# Nanobody mutations against a PqqD family protein

The target is a PqqD family protein from a Betaproteobacteria bacterium.

Target sequence: MENEVARGFPEFHTAGFGGPVTIPVKRLDGLILRKVQQDLLLLDTESHQIHQLNETASFIWDNWEQVPDPVEIARLLAQKFDVEEQVVLNDVSAMVGRLRELKLLVV

Starting nanobody, numbered sequentially along the chain: DVQLQASGGGSVQAGGSLRLSCVASQNISRFNGTGWYRQVPGSQRERVALIVDDVTVYAGSVEGRFTISRDNAKNSIYLQMNNLKPEDSAVYYCRAYNGRPYWGQGTQVTVSS

Predicted complex (target, then binder):
């Protein structure tokens, strides 16, 4: 899945990954948040699961409201850590997909 | 609670420059996102420029023309707007974010051709 996203960067602006684009938003209800070192721990009271977001996923979560775009998130991370944007974008795209699967980012 | 006061708007001819300022009532270093949005009547507010975790993000339509900066000592956020175009005319709002948004009052920017 992640490989299909890499082509055509940086022309990815607000266009979604595949098909019609609906920008997901952070789910705000049913979550209790705790910070543990560099990670964010989310207690999901609806699914009765505990999610531990690593540093990259935590960064996505913390900044998604302001920057709801995987390409722009990847630019932020790439600049912060002085690494290639395309490498980071692959990781960010995978993490956004995982957050959607967990219903932490919802449409 | 934090209060944000934006200023520096006005009227200018196309190609001109303006500098917006936004002063916060509390220490702006406590916010992980600060910046500027703008709104044209009948449209939603759109992001113009943000500083997020010390990294800048610009809307494509303003990149290369606008520069955002922050002065933590003065609790202030600035937007230097160069080479202004009529389509930059809008009410500009500063915003600070730390898990919830805090909005300033708008300052009008009008660019005439």
């Amino acid at each position: 899945m992640e490989n299909e996203v890499a082509r055509g960067f940086p022309e990815f602006h607000t266009a979604g990954f595949g098909g019609p684009v609906t920008i997901p938003v952070k789910r705000l209800d049913g979550l209790i948040l705790r910070k543990v070192q560099q990670d964010l721990l989310l207690l999901d009271t609806e699914s009765h699961q505990i999610h531990q977001l690593n540093e990259t996923a935590s960064f996505i979560w913390d900044n998604w409201e302001q920057v709801p775009d995987p390409v722009e998130i990847a630019r932020l991370l790439a600049q912060k850590f002085d690494v290639e944007e395309q490498v980071v974008l692959n990781d960010v795209s995978a993490m956004v997909g995982r957050l959607r699967e967990l219903k932490l980012l919802v449409v | 609670d934090v209060q944000l006061q934006a200023s520096g708007g006005g009227s200018v001819q196309a190609g001109g420059s303006l500098r917006l300022s936004c002063v916060a009532s509390q220490n702006i270093s406590r916010f992980n996102g600060t910046g500027w949005y703008r709104q044209v009547p009948g449209s939603q507010r759109e992001r113009v420029a943000l500083i997020v975790d010390d990294v800048t993000v610009y809307a494509g339509s303003v990149e290369g023309r606008f520069t955002i900066s922050r002065d933590n000592a003065k609790n202030s956020i600035y937007l230097q707007m160069n080479n202004l175009k009529p389509e930059d005319s809008a009410v500009y709002y500063c915003r600070a974010y730390n898990g919830r948004p805090y909005w300033g009052q708008g300052t009008q920017v009008t660019v005439s051709s």

All structures and binding effects described here are computed, and none has been measured.

## Asp53Ser/Val55Ala/Thr56Tyr/Val57Ala

The starting nanobody has no reliable predicted pose, so its residues have no known target contacts. What happens when its CDR2 loses an acid, has two valines shortened and gains a tyrosine?

The variant ranks worse than the start. Its pose is also uncertain, so no contact explains the decline.

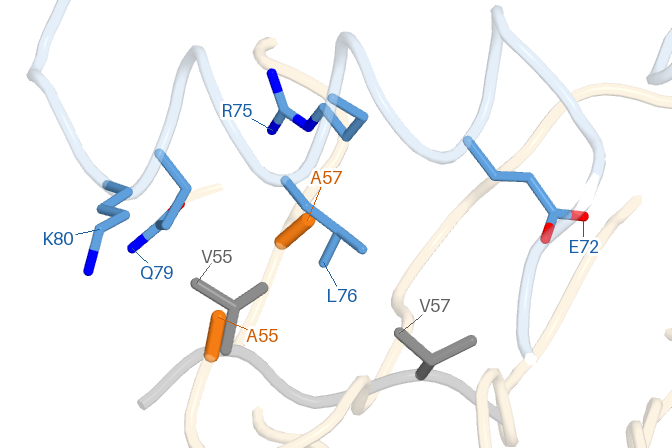
Binder mutations Val55Ala and Val57Ala near target Glu72, Arg75, Leu76, Gln79 and Lys80, with old side chains gray, new ones orange and target residues blue. Here and below, any dashes link polar atoms that lie close in one sampled model; some don't hold up in repeat predictions, and the text doesn't count them.

## Gly33Asn/Val57Leu

Neither Gly33 in CDR1 nor Val57 in CDR2 has an established partner. How does the nanobody fare with an amide at the first and a longer hydrophobic side chain at the second?

Predicted affinity decreases. No dependable pose emerges, and the effects of the two mutations cannot be separated.

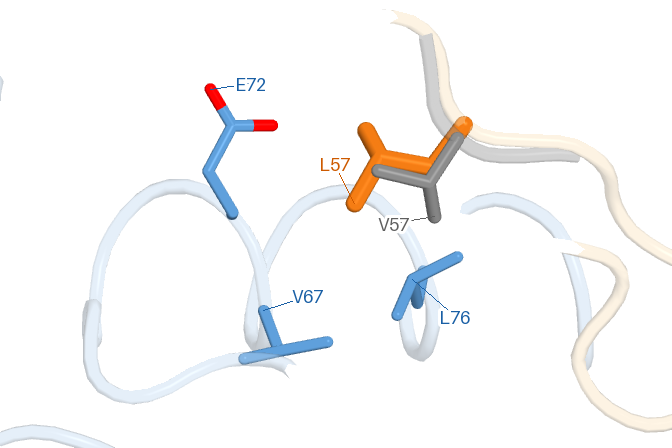
Binder Val57Leu with target Val67, Glu72 and Leu76.

## Gly33Leu/Val52Ala/Val55Gly/Val57Ile

Here CDR1 gains a leucine, while among the CDR2 valines, whose contacts are unknown, two shrink and one grows. What does this redistribution of bulk do?

It is expected to hurt binding. The binder's position stays unresolved, leaving the cause open.

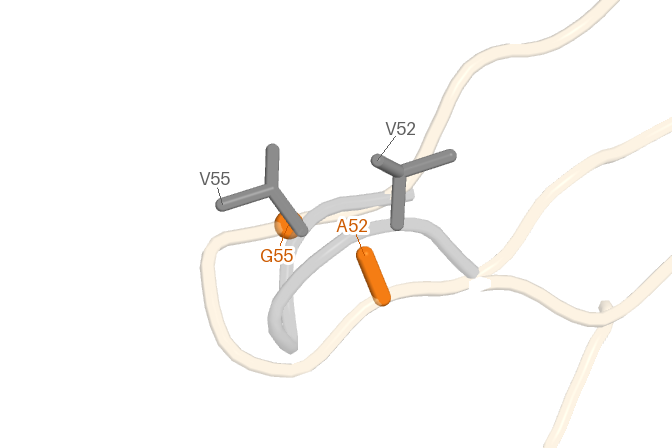
Binder Val55Gly and Val52Ala in superimposed models, with no target residue close enough to draw.

## Arg30Ser/Asn32Ile

Arg30 and Asn32 are polar CDR1 residues with no assigned contacts. What follows from removing the charge of one and making the other hydrophobic?

This pair ranks below the start, which remains the running best. Neither new residue can be placed reliably against the target.

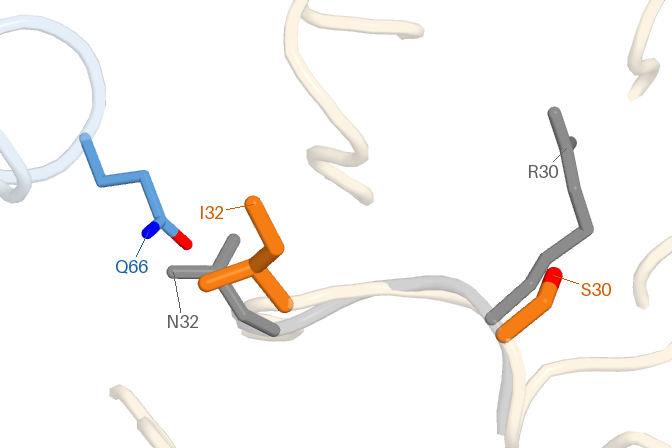
Binder Asn32Ile and Arg30Ser in superimposed models, with target Gln66.

## Gly33Tyr/Asp53Ile

An aromatic ring replaces the CDR1 glycine, and a branched hydrocarbon replaces the CDR2 aspartate, neither of which has a known partner. How does the added nonpolar surface affect the prediction?

Predicted affinity falls, and the docking is still uncertain. In general, nonpolar surface pays off only when it finds a matching patch to bury against.

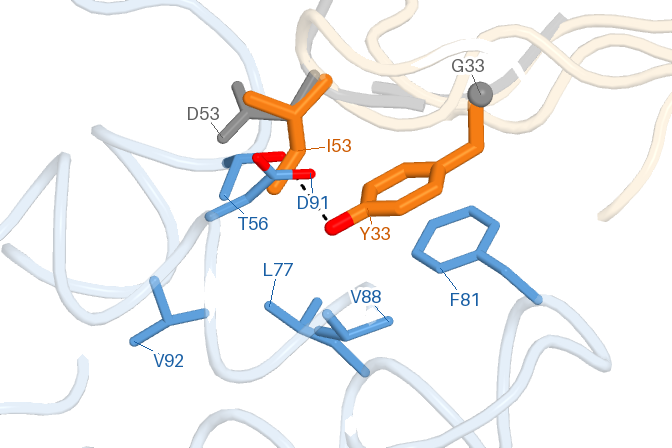
Binder Gly33Tyr and Asp53Ile in superimposed models, with target residues including Leu77, Phe81, Val88 and Val92.

## Asn32Gln/Gly33Asn

These neighbors in CDR1 have no defined contacts in the running best. What comes of lengthening one amide and adding another beside it?

The result is a worse ranking. Amides can both donate and accept hydrogen bonds, but the model offers no trustworthy pose in which to look for them.

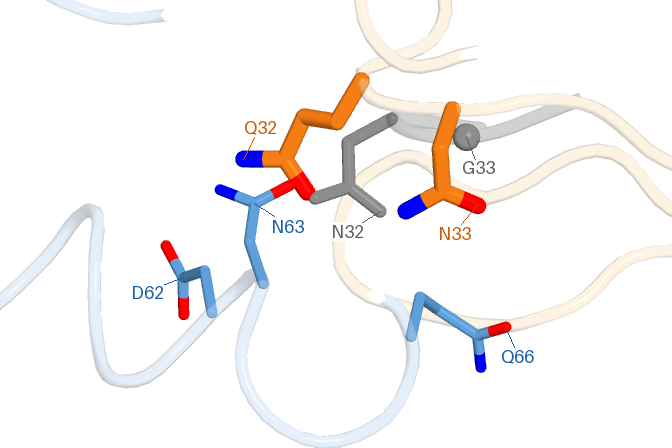
Binder Asn32Gln and Gly33Asn with target Asp62, Asn63 and Gln66.

## Gly33Ser/Leu50Asp/Val55Leu/Arg95Lys

This variant adds a hydroxyl to CDR1, an acid and a larger hydrophobic residue to CDR2, and swaps one basic residue for another in CDR3. With no contacts established for the originals, how does it compare?

The combination is expected to hurt. Without a settled pose, none of the four mutations can be singled out.

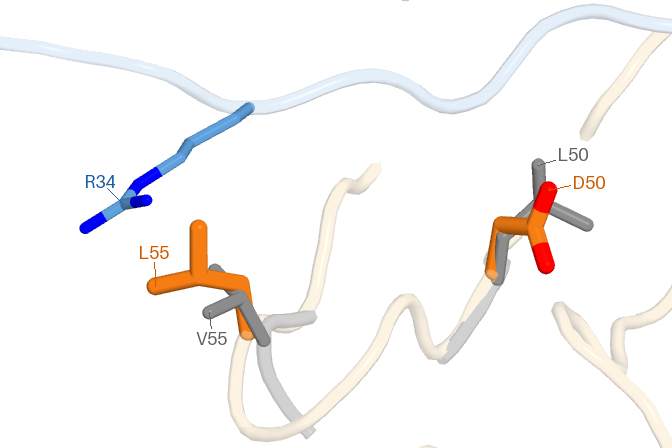
Binder Val55Leu and Leu50Asp in superimposed models, with target Arg34.

## Gly33Leu/Val57Ile

Two mutations from an earlier variant return, this time with Val52 and Val55 intact. Gly33 and Val57 still have no known partners, so what does the pair do alone?

It ranks worse, again without a reliable pose. Shrinking those two valines is therefore not needed to produce a decline.

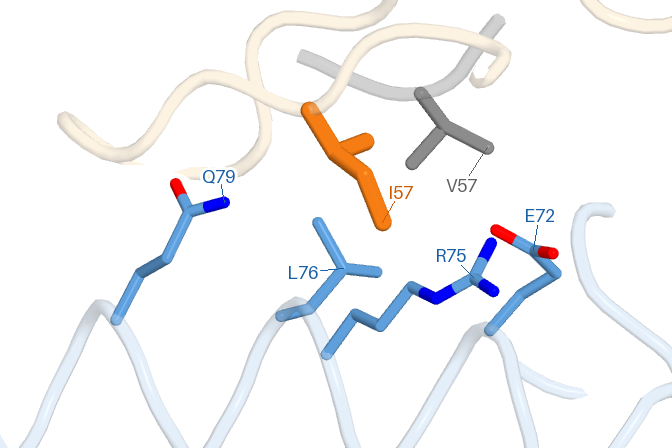
Binder Val57Ile with target Glu72, Arg75, Leu76 and Gln79.

## Gly33Leu/Asp53Phe/Thr56Leu/Tyr97Trp

All three CDRs receive larger, more hydrophobic side chains at positions whose contacts are undetermined. What is the effect?

Predicted affinity goes down. The added bulk does not settle the nanobody on any one site, and no specific cause can be identified.

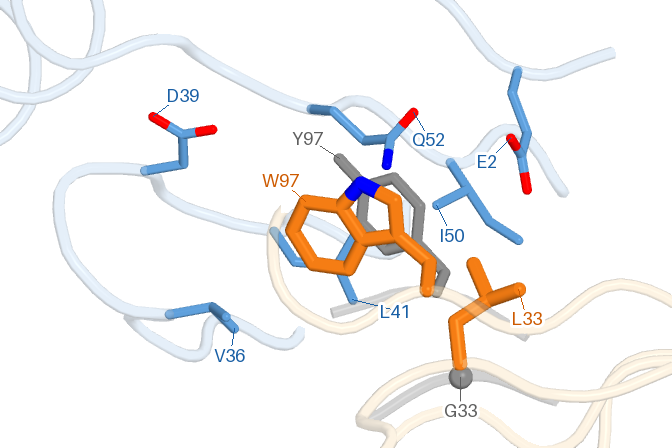
Binder Tyr97Trp and Gly33Leu in superimposed models, with target residues including Val36, Leu41 and Ile50.

## Asn32Gln/Tyr97Arg

Asn32 in CDR1 grows by one carbon, and the ring of Tyr97 in CDR3 gives way to a flexible, positive side chain. Neither has a known contact to lose, so where does the variant rank?

It falls behind the starting design. Its placement is too uncertain to say whether the new charge matters.

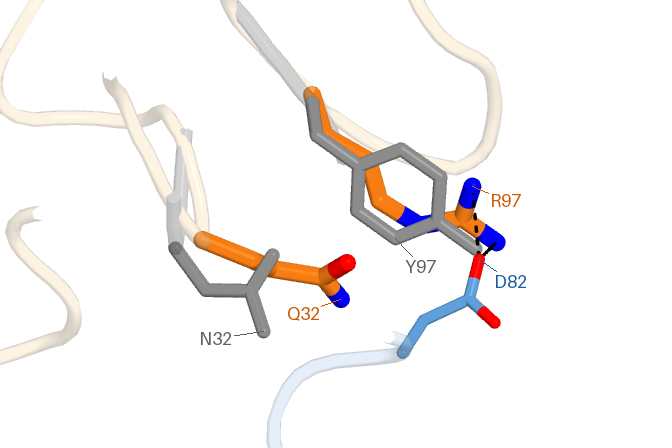
Binder Tyr97Arg and Asn32Gln in superimposed models, with target Asp82.

## Val55Ile/Arg95Ser

A slightly larger side chain in CDR2 accompanies the loss of a long, basic one in CDR3, both at positions without assigned partners. How does this trade turn out?

These mutations are expected to hurt. The pose remains undetermined and supplies no explanation.

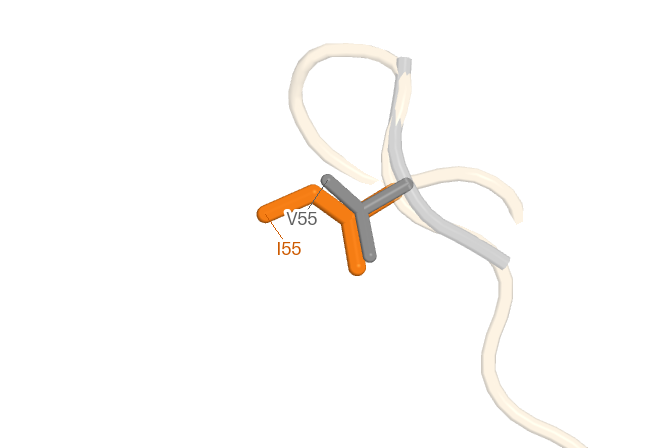
Binder Val55Ile in superimposed models, with no target residue close enough to draw.

## Val52Ile/Tyr97Gln

Val52 in CDR2 gains a carbon, while Tyr97 in CDR3 becomes a polar residue with no ring. Their original contacts are unknown; what does the prediction make of the pair?

The variant ranks worse and has no dependable docking geometry. The starting sequence is still the running best.

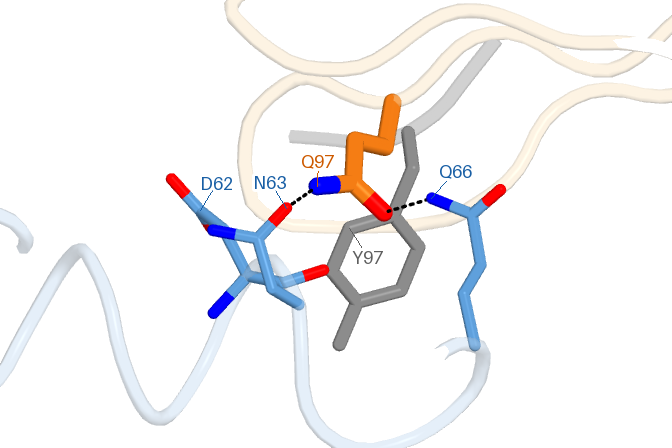
Binder Tyr97Gln in superimposed models, with target Asp62, Asn63 and Gln66.

## Val57Leu/Pro101Asp

Leucine returns at CDR2 position 57, now with an aspartate replacing the rigid proline in CDR3. Neither Val57 nor Pro101 has an established contact. How does this pairing fare?

Predicted affinity increases greatly, and both mutations enter the new running best. The nanobody now has a well-defined pose, with Leu57 nestled against target Val67, Glu72, Arg75 and Leu76. Leucine plausibly suits this patch, which combines two hydrophobic residues with the carbon stems of charged ones.

Asp101 makes no lasting target contact, though removing proline could change the shape of CDR3. Leu57 was also in a worse-ranked variant alongside Gly33Asn, so its value may depend on its companions, and the credit here belongs to the pair.

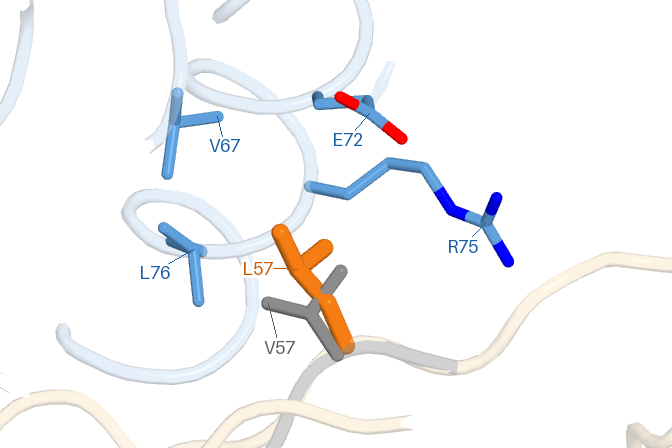
Binder Val57Leu in superimposed models, with target Val67, Glu72, Arg75 and Leu76.

## Val55Ala/Tyr97His

In the running best, binder Val55 rests against target Leu76, Gln79 and Lys80, and binder Tyr97 lies against target Glu65 and Gln66. What happens when both become smaller?

The variant ranks far better and becomes the running best. Ala55 keeps Leu76 and Gln79 but leaves Lys80, while His97 keeps Gln66 and leaves Glu65. Binder Val52 also gains a contact with target Leu76.

One possible reading is that a smaller residue at 55 lets CDR2 sit closer to the target helix. Histidine arrives at the same time, however, so its share is unknown.

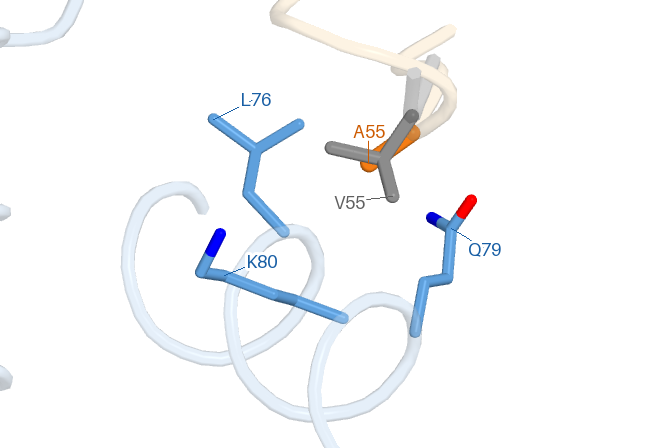
Binder Val55Ala with target Leu76, Gln79 and Lys80.

## Ala55Leu/His97Thr

Binder Ala55 touches target Leu76 and Gln79, and binder His97 touches target Gln66. What results from enlarging the first and replacing the ring of the second with a short, branched side chain?

Predicted affinity decreases, so Ala55 and His97 stay. Leu55 reaches target Phe59 and Lys80 as well as Leu76 and Gln79, and Thr97 still meets Gln66. Elsewhere, binder Asn32 loses its hydrogen bond to target Asn63, binder Val52 leaves Leu76, and binder Asp53 loses its salt bridge with Lys80.

The leucine may gain its own contacts by displacing its neighbors, although the threonine could also contribute. A residue that touches more of the target does not necessarily improve the whole interface.

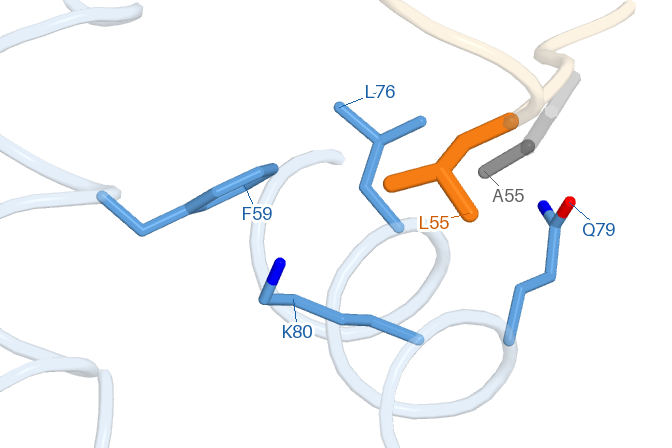
Binder Ala55Leu with target Phe59, Leu76, Gln79 and Lys80.

## Asn32His/Gly33Tyr/Leu50Gln/His97Lys

Binder Asn32 hydrogen-bonds to target Asn63 and the backbone of Asp62. Binder Gly33 grazes Gln66, Leu50 lightly brushes Gln66 and Val67, and His97 rests on Gln66. What if all four change together?

This set is expected to hurt severely, and it is not kept. The pose becomes unreliable, so no new contacts can be assigned. Three of the altered residues border target Gln66, where a tyrosine in place of glycine might cause crowding, but no single mutation is isolated.

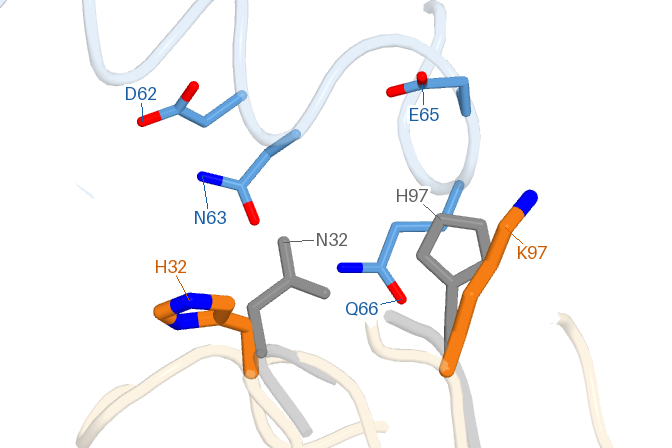
Binder Asn32His and His97Lys in superimposed models, with target Asp62, Asn63, Glu65 and Gln66.

## Ala55Phe/Leu57Met

Binder Ala55 sits on target Leu76 and Gln79, next to binder Leu57 on Val67, Glu72, Arg75 and Leu76. Both replacements are hydrophobic, one aromatic and the other unbranched. How do they compare?

They rank far worse, and the running best is unchanged. The nanobody no longer has a definite pose. Phenylalanine may be too large for position 55, consistent with the decline seen with leucine there, and flexible methionine may fill the neighboring patch less snugly. Either could be responsible.

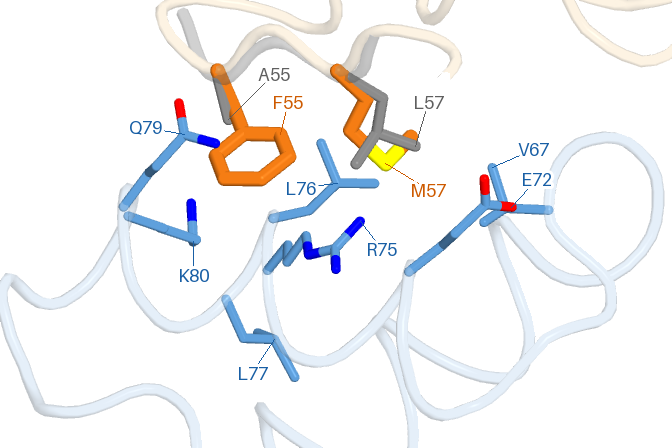
Binder Leu57Met and Ala55Phe in superimposed models, with target residues including Val67, Glu72, Arg75, Leu76 and Gln79.

## Asn32Ile/Thr34Met/His97Tyr/Asn98Asp

Binder Asn32 hydrogen-bonds to target Asn63 and the Asp62 backbone, and binder His97 contacts Gln66. Thr34 in CDR1 and Asn98 in CDR3 have no persistent partners. What follows from making the two CDR1 positions hydrophobic, restoring tyrosine and adding an acid?

Predicted affinity increases, and all four mutations are kept. Ile32 gives up the hydrogen bonds and leans on target Asp62. Tyr97 lies against Asn63 and Gln66 and hydrogen-bonds to Asn63, while binder Asp101 gains a hydrogen bond to Gln66. Binder Val52 loses its contact with Leu76, and Met34 and Asp98 make no steady target contact.

Tyrosine may take over the bond to Asn63 that asparagine supplied. That could explain why it suits this variant even though an earlier gain came with its removal. Asn32Ile also ranked worse with Arg30Ser in the starting design, so context probably matters at both positions.

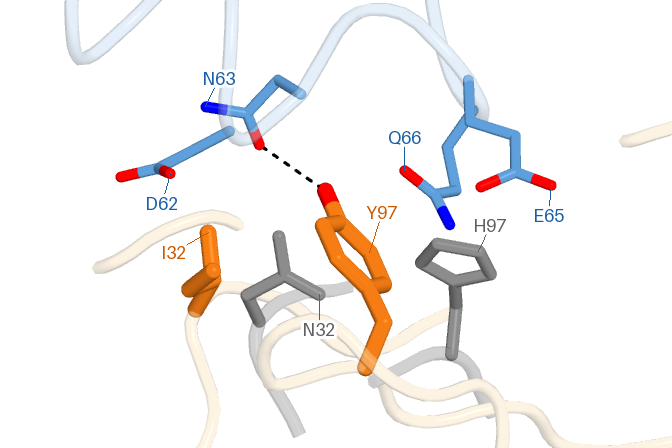
Binder His97Tyr and Asn32Ile with target Asp62, Asn63, Glu65 and Gln66.

## The best design and what the target favors

The best design is Asn32Ile/Thr34Met/Val55Ala/Val57Leu/Asn98Asp/Pro101Asp, with the original tyrosine back at 97. It ranks far better than the start and has a confidently predicted interface.

Its sequence: DVQLQASGGGSVQAGGSLRLSCVASQNISRFIGMGWYRQVPGSQRERVALIVDDATLYAGSVEGRFTISRDNAKNSIYLQMNNLKPEDSAVYYCRAYDGRDYWGQGTQVTVSS

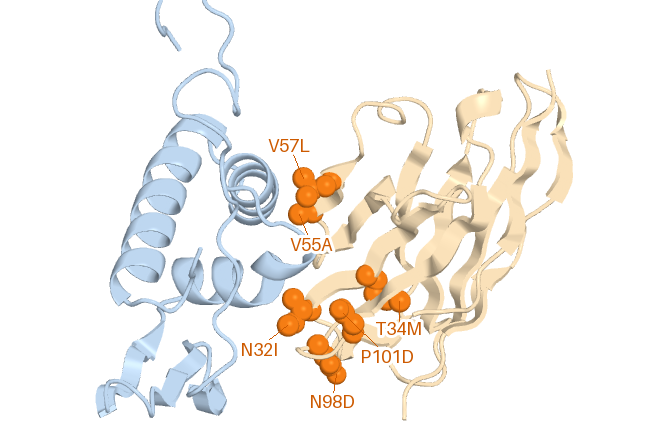
The final complex, with the target pale blue, the binder pale orange and side chains that differ from the start shown as orange spheres.

The predictions favor a binder that covers a mostly helical surface of the target, from Phe59 to Lys80, including loop residue Val67. CDR2 supplies much of the nonpolar packing. The favored arrangement has leucine at binder 57 against target Val67, Glu72, Arg75 and Leu76, a small alanine at 55 against Leu76 and Gln79, and valine at 52 against Phe59.

Complementary charges flank that patch. Binder Asp53 forms a salt bridge with target Lys80, and framework Arg47 forms one with Glu72 while also hydrogen-bonding to the backbone of Gln66. Binder Thr56 uses its own backbone to hydrogen-bond to Gln79.

Around target Asn63 and Gln66, the predictions favor side chains that pack and make hydrogen bonds. A polar ring at binder 97, tyrosine in the best design, works alongside Asp101, which bonds to Gln66, and Arg95, which lies against it. Binder Ile32 covers Asp62 at the edge.

The predictions argue against bulky residues at binder 55, against replacing Gly33, and against giving up Leu50, Asp53 or Arg95. Every variant making one of these changes ranks worse, but each carries other mutations and most lack a reliable pose, so these cautions apply most firmly to the combinations tried.